Engineer: The target is UPF0235 protein HXY34_02390 from a Thorarchaeota archaeon: MTPKAVEDREKGCVINVVVRPGSKARTLIAEVNDEAIHINLQAQAKDGKANAELVKRLAKTLGVQSSRITILTGHKSRDKTLFISGVASAEALSALRSAVNV

The starting nanobody, numbered sequentially along its chain, is: EVQLVESGGGLVQPGGSLRLSCAASDYTSSILYTGWYRQAPGKGREFVAAIFDDDGTKYADSVKGRFTISRDNSKNTVYLQMNSLRAEDTAVYYCAAILLSDLEILYWGQGTQVTVSS

Analyst: All structures and binding effects here are computed, and would need confirming by experiment.

Engineer: What does E104Q, in the binder's CDR3, do?

Analyst: It is expected to give a weaker binder. E104 rests against the target's helical residues S67 and R68, while the glutamine design has no reliable pose. Losing a negative charge near an arginine may be the cost.

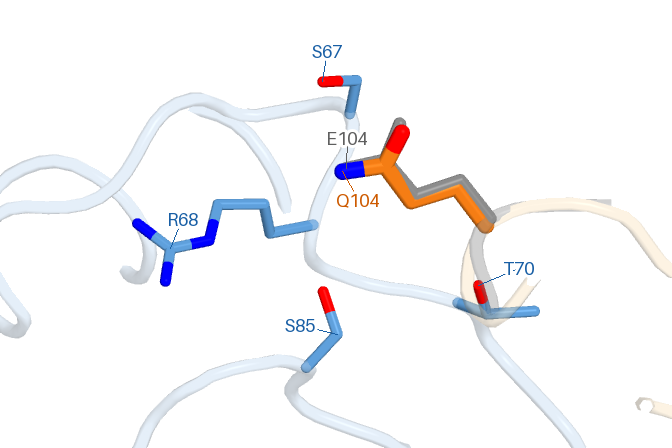
E104Q, with the old side chain in gray, the new one in orange, and target residues S67, R68, T70 and S85 in blue. Here and below, any dashes link polar atoms that lie close in one sampled model; the text follows the consensus of the predictions, so the two can differ.

Engineer: And L106W, further along CDR3?

Analyst: A much weaker binder is expected. L106 has no consistent contact with the target, and with tryptophan the nanobody cannot be placed with confidence, so the contacts don't explain the loss.

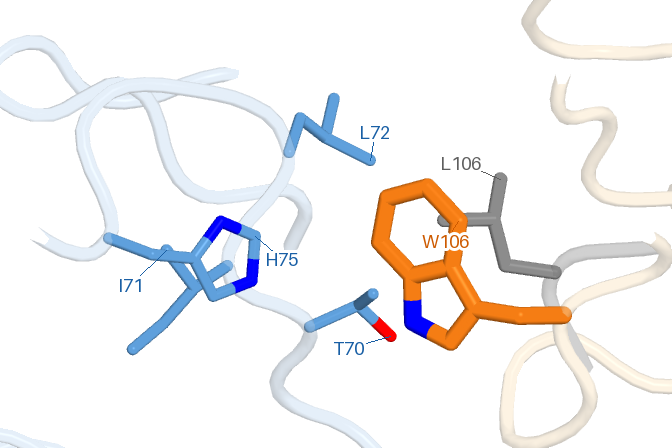
L106W beside target residues T70, I71, L72 and H75.

Engineer: How about Y33R in CDR1?

Analyst: That design is expected to be far weaker than the start. Y33 lies against L72, on a target strand, and the arginine design finds no dependable docking. A charged side chain probably suits that hydrophobic partner poorly.

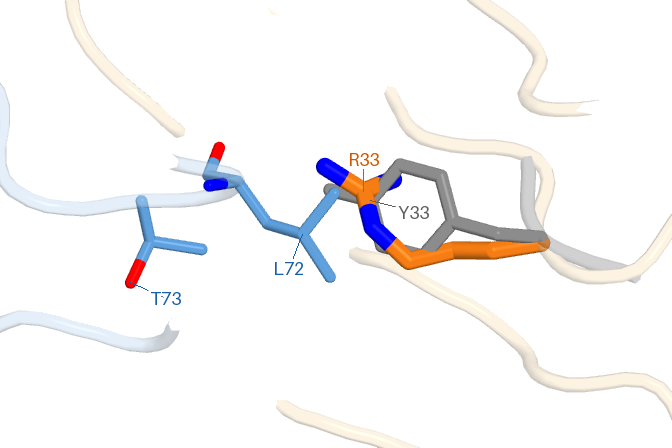
Y33R laid onto the earlier design's pose, with target residues L72 and T73.

Engineer: What happens with L103Q in CDR3?

Analyst: The prediction is a weaker binder. L103 sits against the target's K11, F83 and S85, and with glutamine the pose becomes uncertain. A polar amide is likely a poorer partner for the phenylalanine ring.

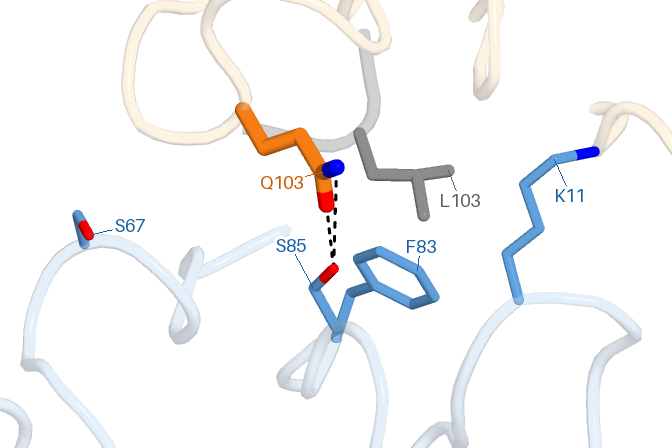
L103Q with target residues K11, S67, F83 and S85.

Engineer: What about K58V in CDR2?

Analyst: It is expected to be a weaker binder too. K58 only grazes the target's N16 and T81, and the valine design has no trustworthy placement. Such light contacts offer little explanation.

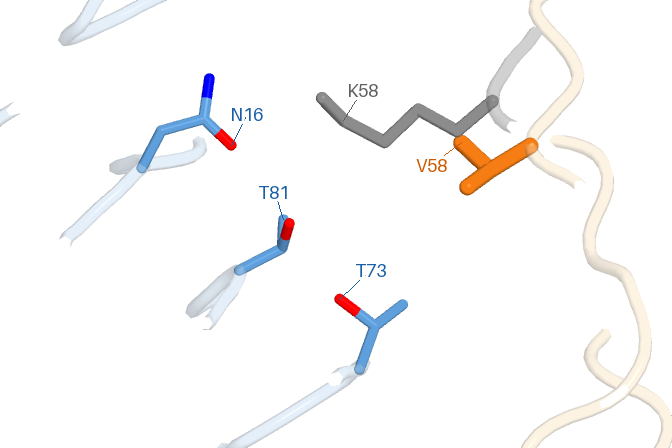
K58V near target residues N16, T73 and T81.

Engineer: Back in CDR3, how does L103N fare?

Analyst: Expect a weaker binder than the start. Leucine's contacts with the target's K11, F83 and S85 give way to an uncertain pose. As with glutamine, the likely cost is lost hydrophobic surface.

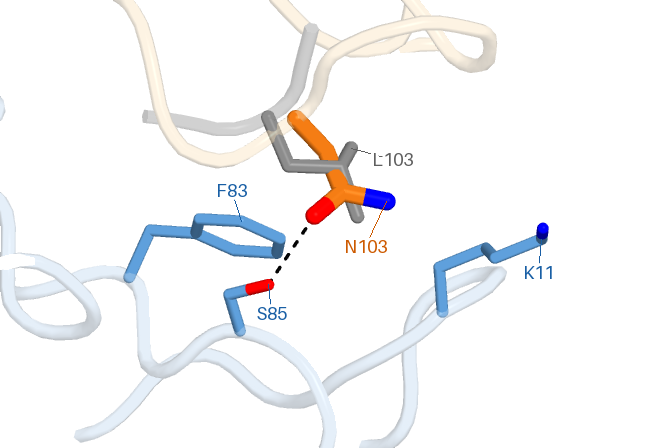
L103N with target residues K11, F83 and S85.

Engineer: And E104D?

Analyst: This one is expected to be a far weaker binder, with no convincing pose. Aspartate keeps the charge but is one carbon shorter, which suggests that reaching the target's S67 and R68 matters as well.

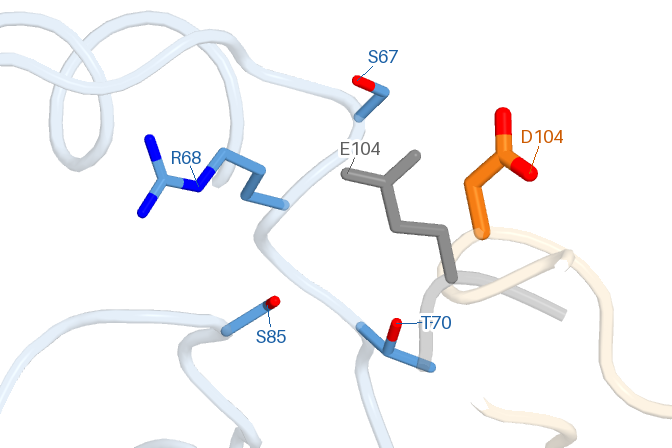
E104D alongside target residues S67, R68, T70 and S85.

Engineer: What does K58L do in CDR2?

Analyst: It is expected to make a far stronger binder, and becomes the current lead. Lysine grazed the target's N16 and T81, whereas leucine brushes T73 and T81. These faint contacts don't account for so large a gain. Nor does removing the charge alone, since valine did that too. Leucine's longer reach or different branching may fit this edge of the interface better.

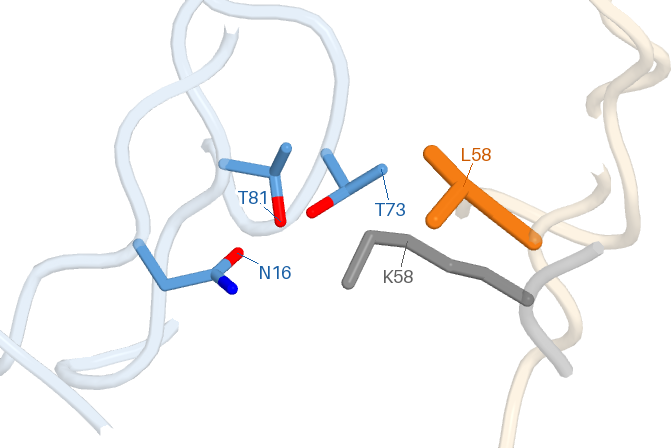
K58L near target residues N16, T73 and T81.

Engineer: With K58L carried forward, what about L103D?

Analyst: The design is expected to be much weaker than the current lead. Aspartate hydrogen-bonds to the target's S85 but gives up leucine's packing against K11, F83 and S85. That bond probably cannot repay the cost of placing a charge beside an aromatic ring.

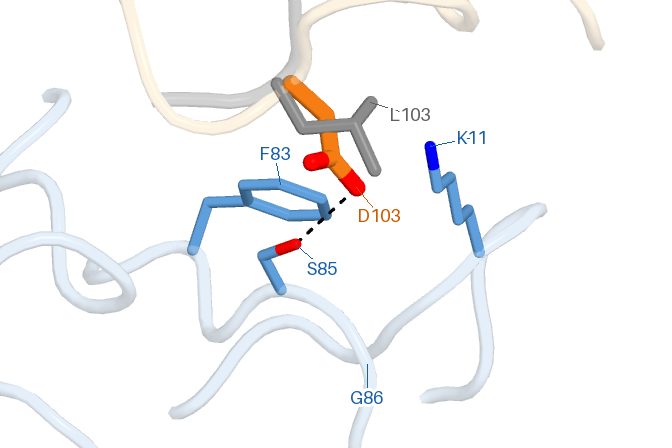
L103D with target residues K11, F83, S85 and G86.

Engineer: How does Y33I in CDR1 compare?

Analyst: A far weaker binder is predicted, although isoleucine still meets the target's L72. Elsewhere, binder L32 gains contact with target K11, binder D53 forms a salt bridge to that lysine, and binder F52 reaches target F83. In CDR3, however, L100 leaves target E10, and L103 leaves target K11 and S85. Tyrosine's shape may help seat the surrounding loops.

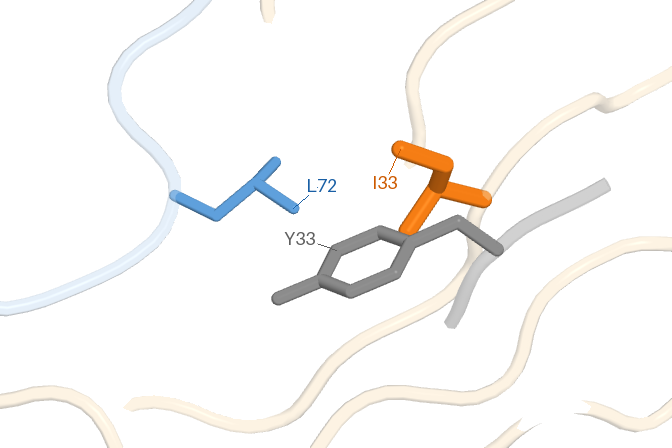
Y33I beside target residue L72.

Engineer: And Y33D?

Analyst: It is also expected to be much weaker. Tyrosine's contact with the target's L72 is replaced by an unreliable pose. Aspartate is short and charged, and presumably covers a leucine badly.

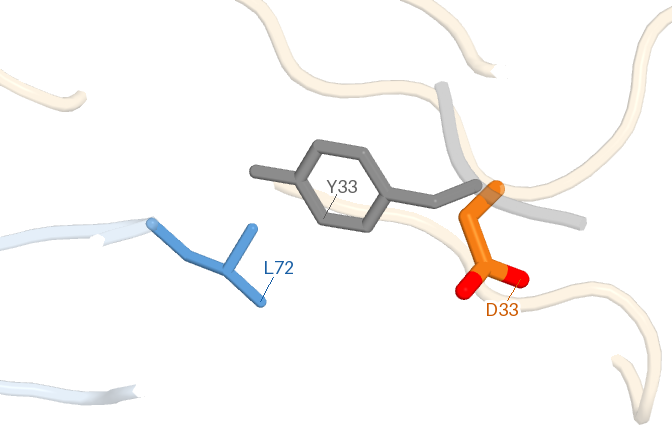
Y33D laid onto the earlier design's pose, with target residue L72.

Engineer: What does E104Q do now that K58L is present?

Analyst: Against the current lead, it is expected to be a far weaker binder. In the lead, E104 touches the target's S67 and R68 and also hydrogen-bonds to S67. Glutamine keeps the packing but loses the bond, so the carboxylate itself appears to matter.

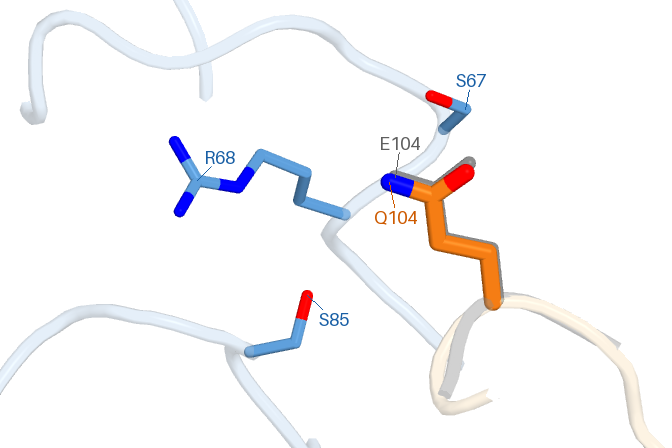
E104Q with target residues S67, R68 and S85.

Engineer: What about F52I in CDR2?

Analyst: That mutation is expected to yield a much weaker binder. F52 spans the target's R9, V14 and L72, while the isoleucine design cannot be docked reliably. A broad, flat ring probably bridges those residues in a way a smaller, branched side chain cannot.

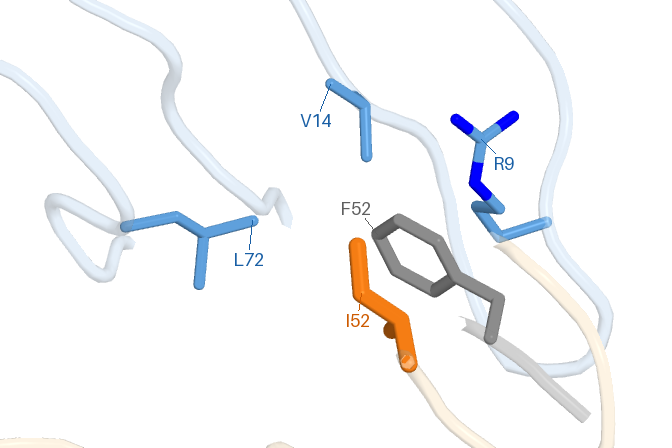
F52I among target residues R9, V14 and L72.

Engineer: How does Y33W fare?

Analyst: Again a far weaker binder is expected. Tyrosine rests on the target's L72, but tryptophan leaves the pose in doubt. Being aromatic seems insufficient, and the position may need tyrosine's particular size and shape.

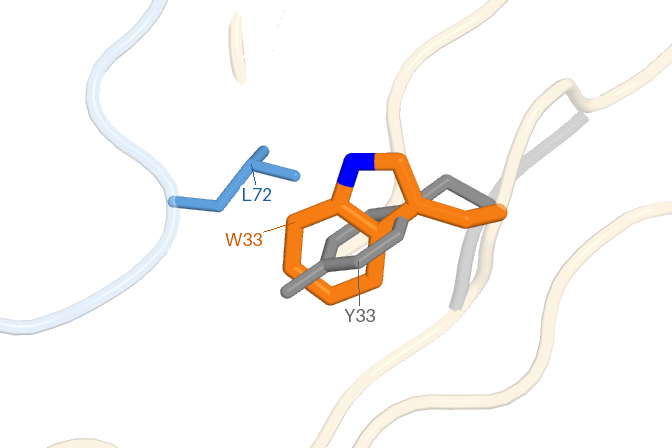
Y33W laid onto the earlier design's pose, with target residue L72.

Engineer: And L106W on top of K58L?

Analyst: It is expected to be a stronger binder, and takes over as the current lead. Where leucine had no lasting contact, tryptophan lies against the target's strand residues T70 and L72, and the pose shifts. Binder F52 gains target F83, binder D53 forms a salt bridge with target K11, and binder D54 hydrogen-bonds to the backbone of target E10. Meanwhile, binder L100 loses target E10, and binder L103 loses target K11 and S85.

Several of those changes also came with Y33I, so the large ring's own packing is a more plausible source of the gain. The same mutation was predicted to be very harmful in the starting design, so its benefit here depends on K58L, for reasons the contacts don't reveal.

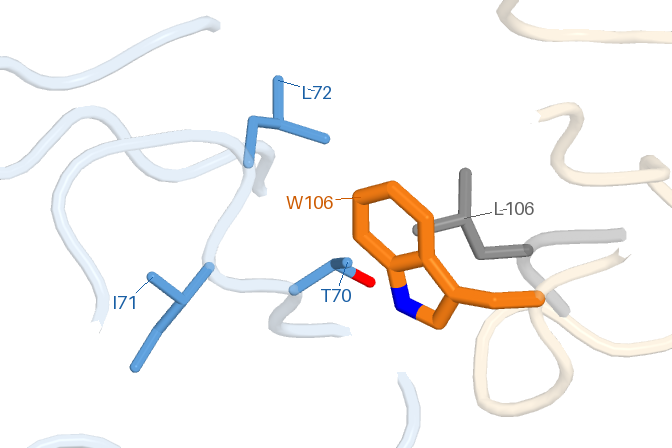
L106W beside target residues T70, I71 and L72.

Engineer: With K58L/L106W in place, what does L103F do?

Analyst: The expectation is a weaker binder. Both side chains allow a backbone hydrogen bond to the target's T70, but leucine touches target F83, while phenylalanine instead meets S67, R68 and S85. The hydrophobic contact with F83 seems worth more than those polar neighbours.

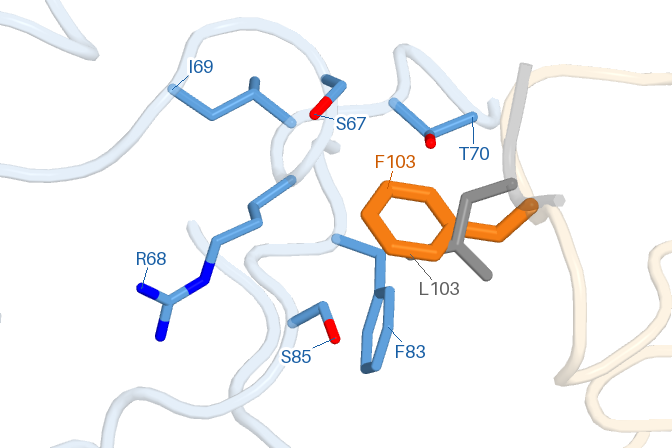
L103F with target residues S67, R68, I69, T70, F83 and S85.

Engineer: Which design is best overall?

Analyst: K58L/L106W, which is expected to be a far stronger binder than the start and has a confidently predicted interface. Its sequence is: EVQLVESGGGLVQPGGSLRLSCAASDYTSSILYTGWYRQAPGKGREFVAAIFDDDGTLYADSVKGRFTISRDNSKNTVYLQMNSLRAEDTAVYYCAAILLSDLEIWYWGQGTQVTVSS

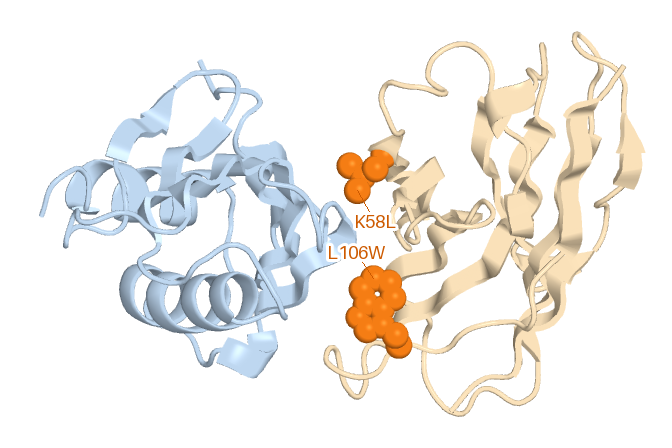
The whole final complex, with the target in pale blue, the binder in pale orange, and the K58L and L106W side chains as orange spheres.

Engineer: So what does this target want from a binder?

Analyst: The predictions favor well-fitted hydrophobic cover over the target's strands around L72 and F83. On the binder, that means tyrosine at 33, phenylalanine at 52 and leucine at 103. They also favor leucine at 58 and, once that is present, tryptophan at 106.

Polar contacts surround this patch, with binder E104 apparently needing both its length and its charge near target S67. Binder D53 and D54 pair with target K11 and R9 respectively, while framework Y37 bonds to the backbone of target L72 and framework F47 rests on target T73, though none of these was varied.

The predictions argue against charged or differently shaped residues at binder position 33, isoleucine at 52, valine at 58, polar residues or phenylalanine at 103, and shortening or neutralizing E104.